The target was a DUF7667 family protein from Paenibacillus.

Target sequence: MAIMIHPVQRRLAELTIKMLQGGLNLFEASEMMHCLRANADLVQKIDGYKEAAYAAQCNEQMDLVMHFSQKLDEMEAKCT

Starting nanobody, numbered sequentially along the chain: EVQLVESGGGLVQAGGSLRLSCVASGITIATNSNAWYRQPPGNERDWVATIFDDEAVYADSVKGRFTVSRDNAKNTLYLQMNSLEPEDTATYYCWDFDDDIWGQGTLVTVSS

All structures and binding outcomes here were computed, not measured.

## Mutant 1: Val57Tyr

Binder Val57, in CDR2, rested against the target's helical Ala52, Ala55 and Ala56. The predicted effect of Val57Tyr on affinity was strongly detrimental. No reliable binding pose emerged, probably because this close-fitting alanine patch had little room for a ring. The starting sequence remained the working design.

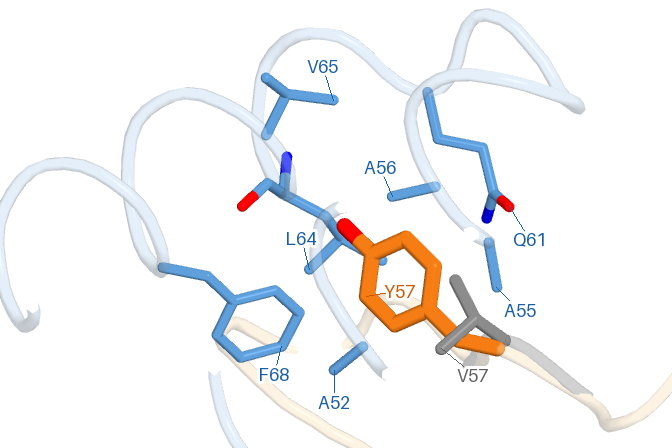
Val57Tyr overlaid on the earlier pose near target Ala52, Ala55 and Ala56, with the old side chain gray, the new one orange and target residues blue. Here and below, any dashes link polar atoms that lie close in one sampled model; only those that persist from model to model count as bonds in the text.

## Mutant 2: Ser33Asp, Tyr58Leu

Ser33, in CDR1, hydrogen-bonded to target His67, while Tyr58, in CDR2, grazed target Ala55. Carrying Ser33Asp and Tyr58Leu, the binder was predicted to attach more firmly. Asp33 contacted and hydrogen-bonded to both Tyr49 and His67 of the target, while Leu58 stayed peripheral. A carboxylate bridging two polar side chains was a plausible explanation, though this pair did not isolate it. Both replacements entered the working design.

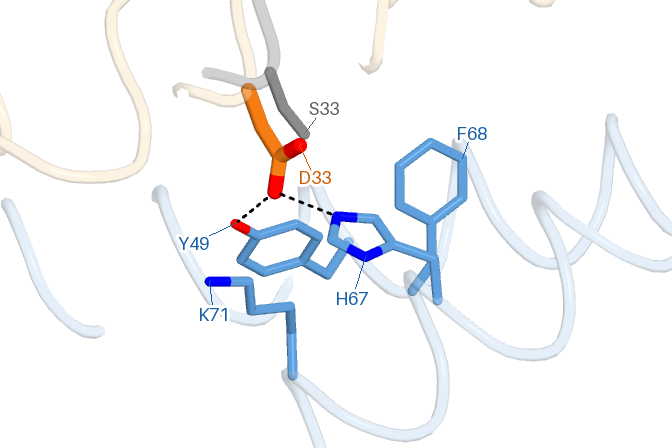
Ser33Asp with target Tyr49 and His67.

## Mutant 3: Trp95Asn, Asp100Gly

In CDR3, Trp95 lay against target Gln44, and Asp100 touched target Asp41 and formed a salt bridge with target Lys45. The computed verdict on Trp95Asn with Asp100Gly was essentially unchanged binding. Asn95 found no lasting contact, and Gly100 only brushed Asp41. The contacts did not explain why these losses were tolerated. Neither replacement was kept.

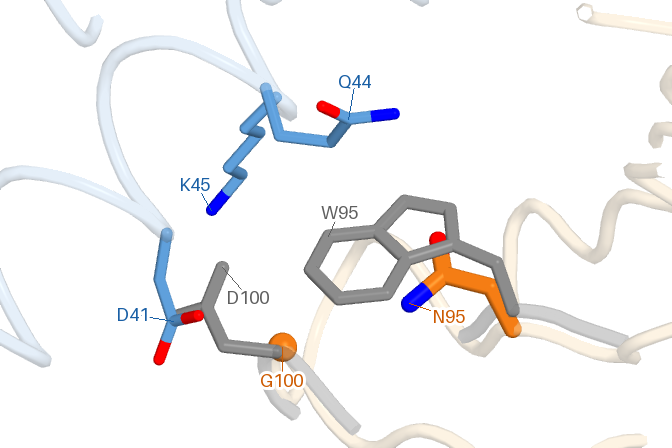
Trp95Asn and Asp100Gly with target Asp41, Gln44 and Lys45.

## Mutant 4: Asp33Tyr

Binder Asp33 bridged target Tyr49 and His67. When Asp33Tyr was introduced into the working design, predicted binding was greatly weakened. The mutant could not be placed on the target with confidence. Tyrosine was probably too large to reproduce the short carboxylate's hydrogen bonds, and Asp33 stayed.

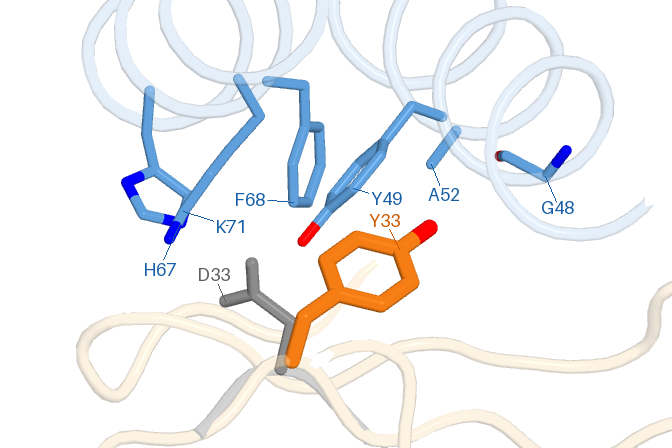
Asp33Tyr overlaid on the earlier pose near target Tyr49, His67 and Phe68.

## Mutant 5: Thr50Asp, Leu58Phe

Thr50, in CDR2, sat against target Ala52 and Phe68, and Leu58 skimmed target Ala55. With Thr50Asp and Leu58Phe introduced, modelled affinity fell steeply. No dependable pose was found. Burying a charge against a nonpolar patch could have been costly, although Phe58 may have contributed. Both were discarded.

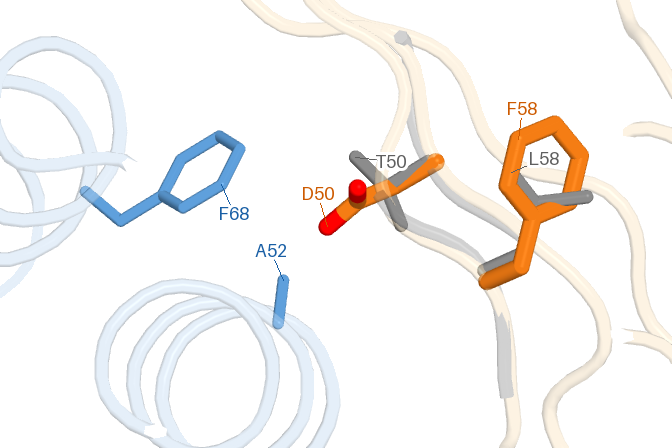
Thr50Asp and Leu58Phe overlaid on the earlier pose, with target Ala52 and Phe68.

## Mutant 6: Asp33Leu

Leucine, similar in shape but nonpolar, replaced the aspartate bonded to target Tyr49 and His67. In this binder, Asp33Leu sharply reduced predicted binding. Leu33 made neither hydrogen bond and leaned on target Phe68 and Lys71 instead. Binder Tyr37 gained contacts, but binder Glu55 and Phe97 lost their hydrogen bonds to target Gln61 and Lys45. The interface appeared to shift without its polar anchor, and the replacement was dropped.

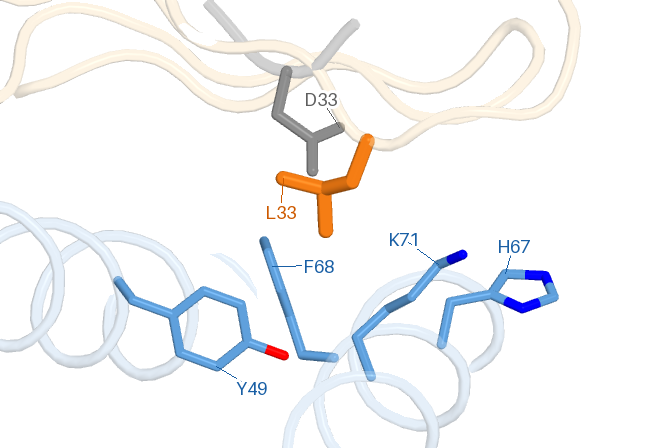
Asp33Leu with target Tyr49, His67, Phe68 and Lys71.

## Mutant 7: Phe52His

Phe52, in CDR2, lay against target Leu64 and His67. The expected effect of Phe52His on affinity was beneficial. His52 preserved both contacts, reached target Phe68 and added a hydrogen bond to His67. A compact ring with polar nitrogens probably suited this partly polar, partly hydrophobic surface. His52 joined the working design.

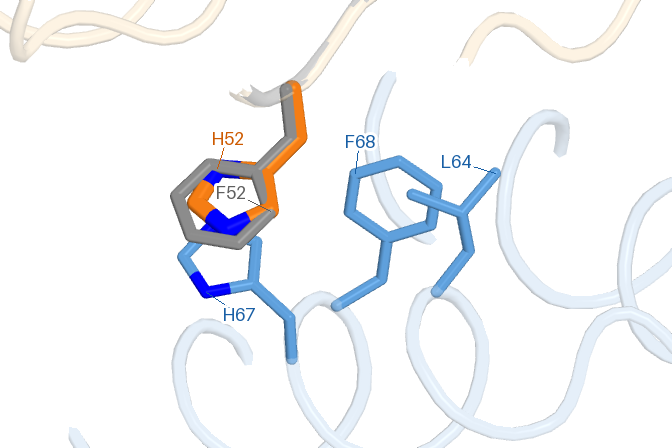
Phe52His with target Leu64, His67 and Phe68.

## Mutant 8: Asp54Thr, Glu55Gln, Asp100Pro

In CDR2, Asp54 had no persistent contact, while Glu55 hydrogen-bonded to target Gln61, touched Leu64 and sat near the like-charged Asp63. Binder Asp100 similarly paired with target Lys45 while adjoining Asp41. Carrying Asp54Thr, Glu55Gln and Asp100Pro, the binder was expected to attach about as firmly as before.

Thr54 stayed free, Gln55 retained only Leu64, and Pro100 only Asp41. Binder Asp98 switched its salt bridge from target Lys71 to Lys45. That switch and reduced charge repulsion may have offset the lost bonds. The working design was unchanged.

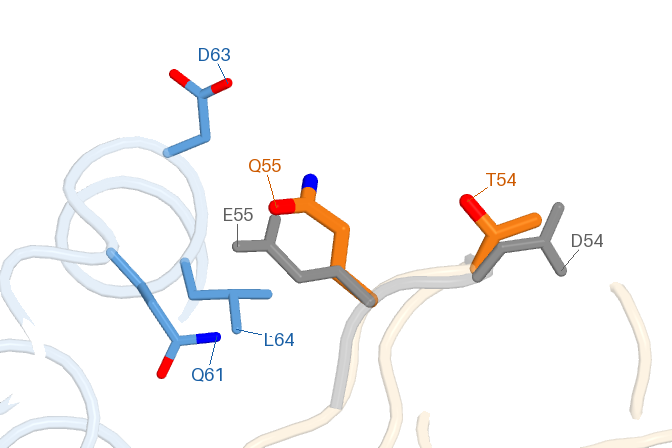
Glu55Gln and Asp54Thr with target Gln61, Asp63 and Leu64.

## Mutant 9: Glu55Ile, Asp100Trp

Two binder acids became hydrophobic: Glu55, bonded to target Gln61, and Asp100, paired with target Lys45. The predicted verdict on Glu55Ile with Asp100Trp was reduced binding. Ile55 touched only target Leu64, while Trp100 spread across target Asp41, Leu42 and Lys45. Since the same polar bonds had been lost without penalty in mutant 8, the shape or nonpolar character of either new residue was a likelier cause. Neither was retained.

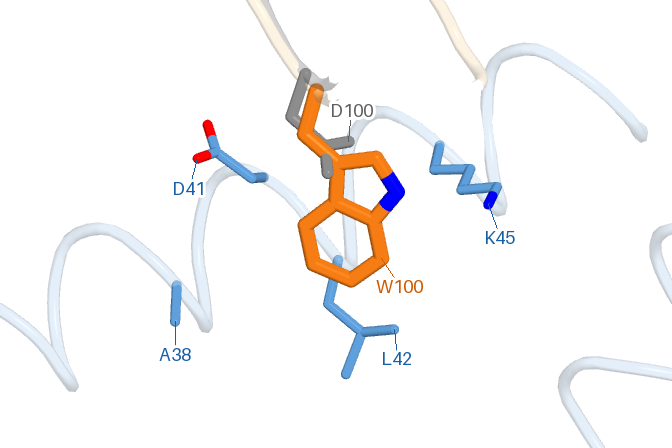
Asp100Trp with target Asp41, Leu42 and Lys45.

## Mutant 10: Val57Pro, Leu58Phe, Phe97Arg

Val57 covered the target's alanine patch and Leu64, and Leu58 grazed target Ala55. Phe97, in CDR3, nestled against target Lys45, Gly48 and Tyr49, with a backbone hydrogen bond to Lys45. When Val57Pro, Leu58Phe and Phe97Arg were introduced, modelled binding was severely weakened. No credible pose remained. Proline could have distorted the binder's strand, and arginine would have brought positive charge near Lys45, but the causes could not be separated. All three were discarded.

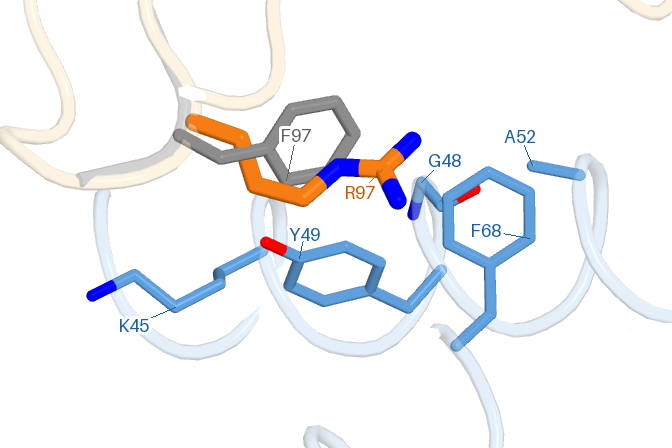
Phe97Arg overlaid on the earlier pose near target Lys45, Gly48 and Tyr49.

## Mutant 11: Trp95Leu

Binder Trp95 rested on target Gln44. With Trp95Leu introduced, computed affinity fell substantially. Leu95 made no stable contact, and the surroundings rearranged: binder Tyr37 lost its hydrogen bond to Gln44, while binder Thr50 and His52 lost target Ala52 and Phe68, respectively. This suggested a shifted pose. Loss of the large ring was not a full explanation, because Asn95 had been tolerated alongside Gly100. Trp95 stayed.

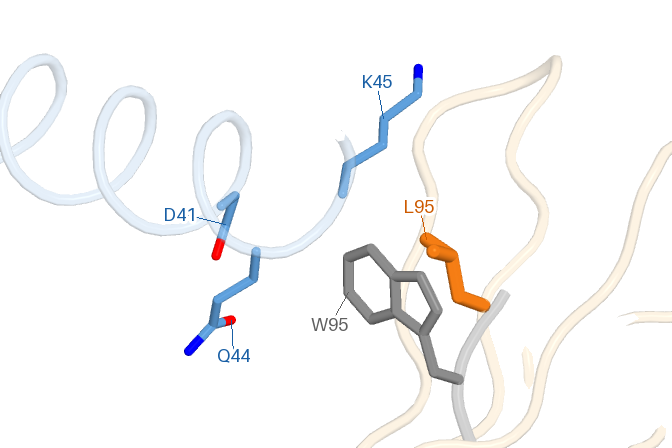
Trp95Leu with target Asp41, Gln44 and Lys45.

## Mutant 12: Thr50Ile, Trp95Gln, Asp100Asn

Thr50 contacted target Ala52 and Phe68, Trp95 met target Gln44, and Asp100 lay by target Asp41 and Lys45. In this binder, Thr50Ile, Trp95Gln and Asp100Asn together greatly reduced expected binding. Ile50 traded Ala52 for target Tyr49, Gln95 disengaged, and Asn100 exchanged the salt bridge for a hydrogen bond to Asp41. As in mutant 11, binder Tyr37 lost its bond to Gln44 and His52 lost Phe68. That hinted at a similar disturbance without identifying its source, and none was kept.

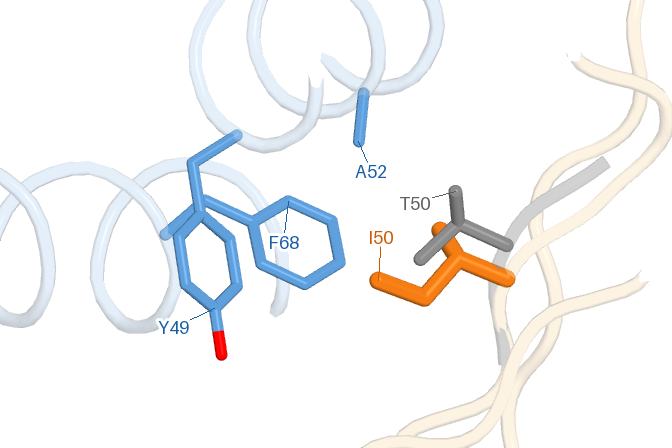
Thr50Ile with target Tyr49, Ala52 and Phe68.

## Mutant 13: His52Tyr, Glu55Gln, Asp99Asn

His52 hydrogen-bonded to target His67 and Glu55 to target Gln61, while Asp99, in CDR3, had no regular partner. The modelled effect of His52Tyr, Glu55Gln and Asp99Asn on affinity was detrimental. Tyr52 still touched target Leu64, His67 and Phe68, but both hydrogen bonds disappeared, and Asn99 remained unengaged. Gln55 had been tolerated in another combination, so the missing His67 bond was the likelier, though unproven, cause. The working design stood.

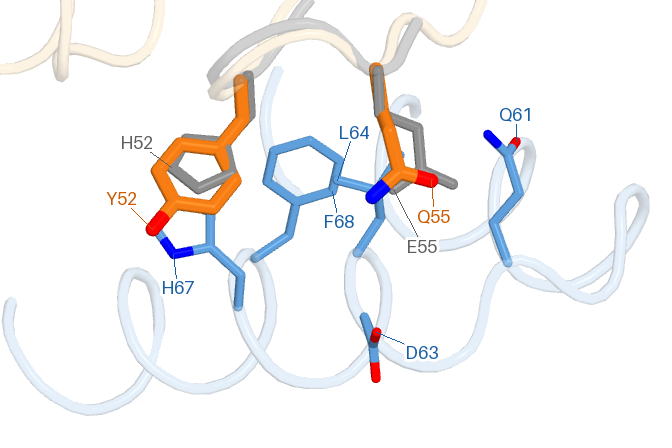
His52Tyr and Glu55Gln with target Gln61, Leu64, His67 and Phe68.

## Mutant 14: Asn34Leu, Leu58Tyr, Asp100Leu

Asn34, in CDR1, made no steady contact, Leu58 brushed target Ala55, and Asp100 sat between attraction to target Lys45 and repulsion from target Asp41. Carrying Asn34Leu, Leu58Tyr and Asp100Leu, the binder was predicted to attach more firmly.

Leu34 stayed off the interface, and the restored Tyr58 only grazed Ala55. Leu100 lay against Asp41 and Lys45, and binder Trp95 also reached Lys45. Nonpolar contact without like-charge repulsion may have outweighed the salt bridge, although an indirect effect of Leu34 or Tyr58 was also possible. All three entered the working design.

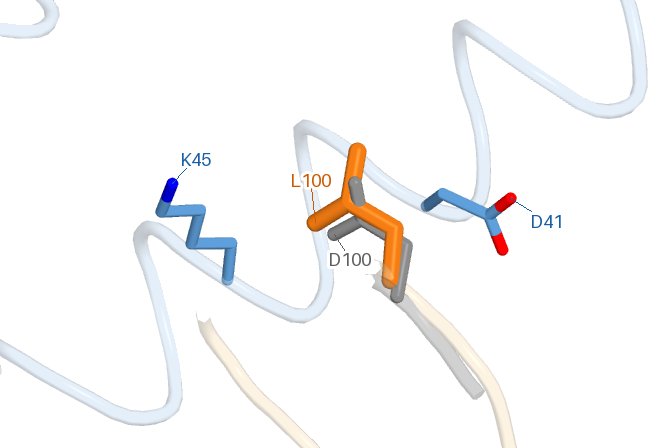
Asp100Leu with target Asp41 and Lys45.

## Mutant 15: Asp33Ser

Binder Asp33, still bonded to target Tyr49 and His67, reverted to the starting serine. The computed verdict on Asp33Ser was reduced binding. Ser33 kept only the His67 hydrogen bond, and binder His52 lost target Leu64. This single replacement supported the inference that reaching both polar partners mattered. Asp33 was retained.

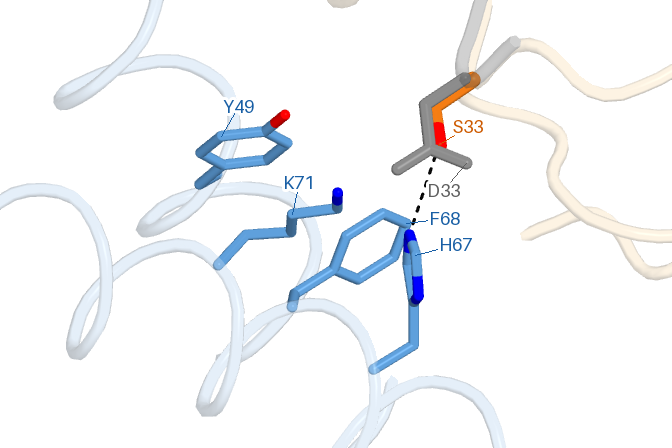
Asp33Ser with target Tyr49 and His67.

## Mutant 16: Asp33Glu, Val57Leu

Asp33 linked target Tyr49 and His67, and Val57 fitted against target Ala52, Ala55 and Ala56. When Asp33Glu and Val57Leu were introduced, predicted binding was weakened. Glu33 kept both hydrogen bonds and Leu57 kept the alanines, and each also reached target Phe68. However, binder Thr50 and His52 lost Phe68, and binder Ala56 lost its backbone bond to target Gln61. Either longer side chain may have displaced its neighbors. Neither was adopted.

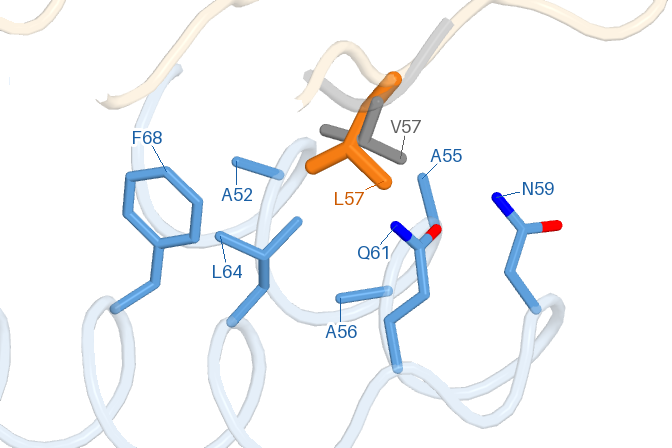
Val57Leu with target Ala52, Ala55, Ala56, Leu64 and Phe68.

## Mutant 17: Asp33Ile

Isoleucine replaced binder Asp33, the partner of target Tyr49 and His67. With Asp33Ile introduced, expected affinity fell sharply. No trustworthy pose was obtained. Like leucine, this branched hydrocarbon could supply neither hydrogen bond, which probably explained the loss. The working design kept Asp33.

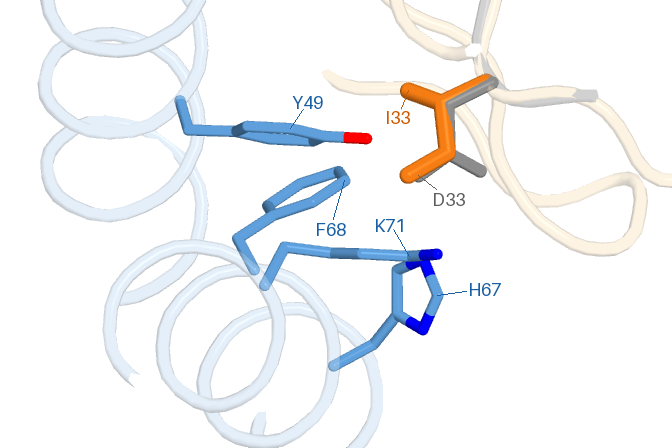
Asp33Ile overlaid on the earlier pose near target Tyr49 and His67.

## Mutant 18: Asp33Thr, Ala56Leu, Asp98Asn

Asp33 bonded to target Tyr49 and His67, Ala56 in CDR2 bonded through its backbone to target Gln61, and Asp98 in CDR3 skimmed target Tyr49 and Lys71. In this binder, Asp33Thr, Ala56Leu and Asp98Asn greatly reduced modelled binding. Thr33 only brushed target Tyr49, His67 and Phe68, Leu56 preserved the backbone bond, and Asn98 had no lasting contact. Binder Phe97 also lost its bond to target Lys45. The missing hydrogen bonds at position 33 fitted the earlier pattern, but the other replacements could have contributed. None was carried forward.

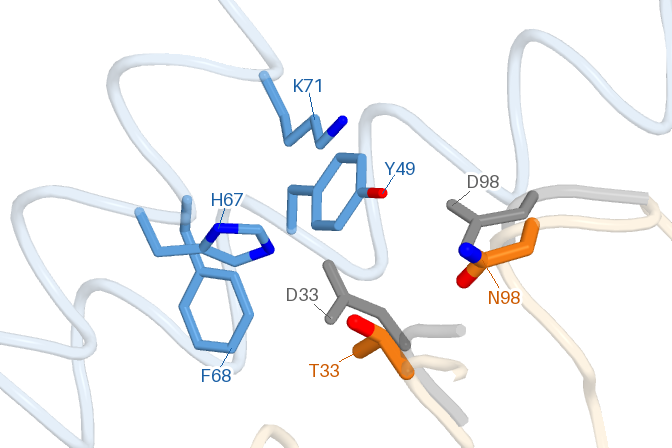
Asp33Thr and Asp98Asn with target Tyr49, His67, Phe68 and Lys71.

## Final design

Mutant 14 was the best overall, with a confidently modelled interface and far better predicted binding than the start. It carried Ser33Asp, Asn34Leu, Phe52His and Asp100Leu, with position 58 back at tyrosine.

Final sequence: EVQLVESGGGLVQAGGSLRLSCVASGITIATNDLAWYRQPPGNERDWVATIHDDEAVYADSVKGRFTVSRDNAKNTLYLQMNSLEPEDTATYYCWDFDDLIWGQGTLVTVSS

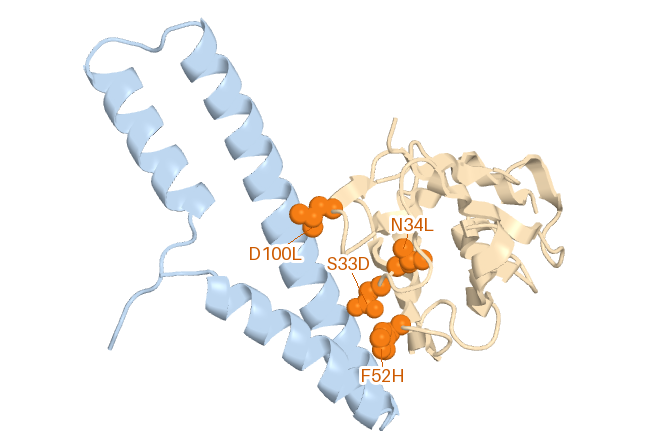
The final complex, with the target pale blue, the binder pale orange and side chains differing from the start as orange spheres.

## What the target wanted from a binder

The predictions most clearly favored precise polar contacts around target His67: a short carboxylate at binder position 33 that also reached target Tyr49, and a histidine at 52 that combined a hydrogen bond with contact to target Leu64 and Phe68. Serine at 33 was poorer, and leucine, isoleucine and tyrosine were much poorer.

Along the target's alanine patch and Phe68, they favored keeping compact, uncharged Thr50 and Val57, beside the untested framework Trp47. Tyrosine at 57 was strongly disfavored, and every combination altering either position scored out worse than its parent in predicted binding.

From target Asp41 to Tyr49, they favored keeping Trp95 and Phe97, and avoiding leucine at 95. Position 100 did not need its salt bridge, and leucine suited the best combination, although it was never tested alone. Throughout, extra contact from a larger side chain was no guarantee of better predicted binding, particularly when neighboring residues lost theirs.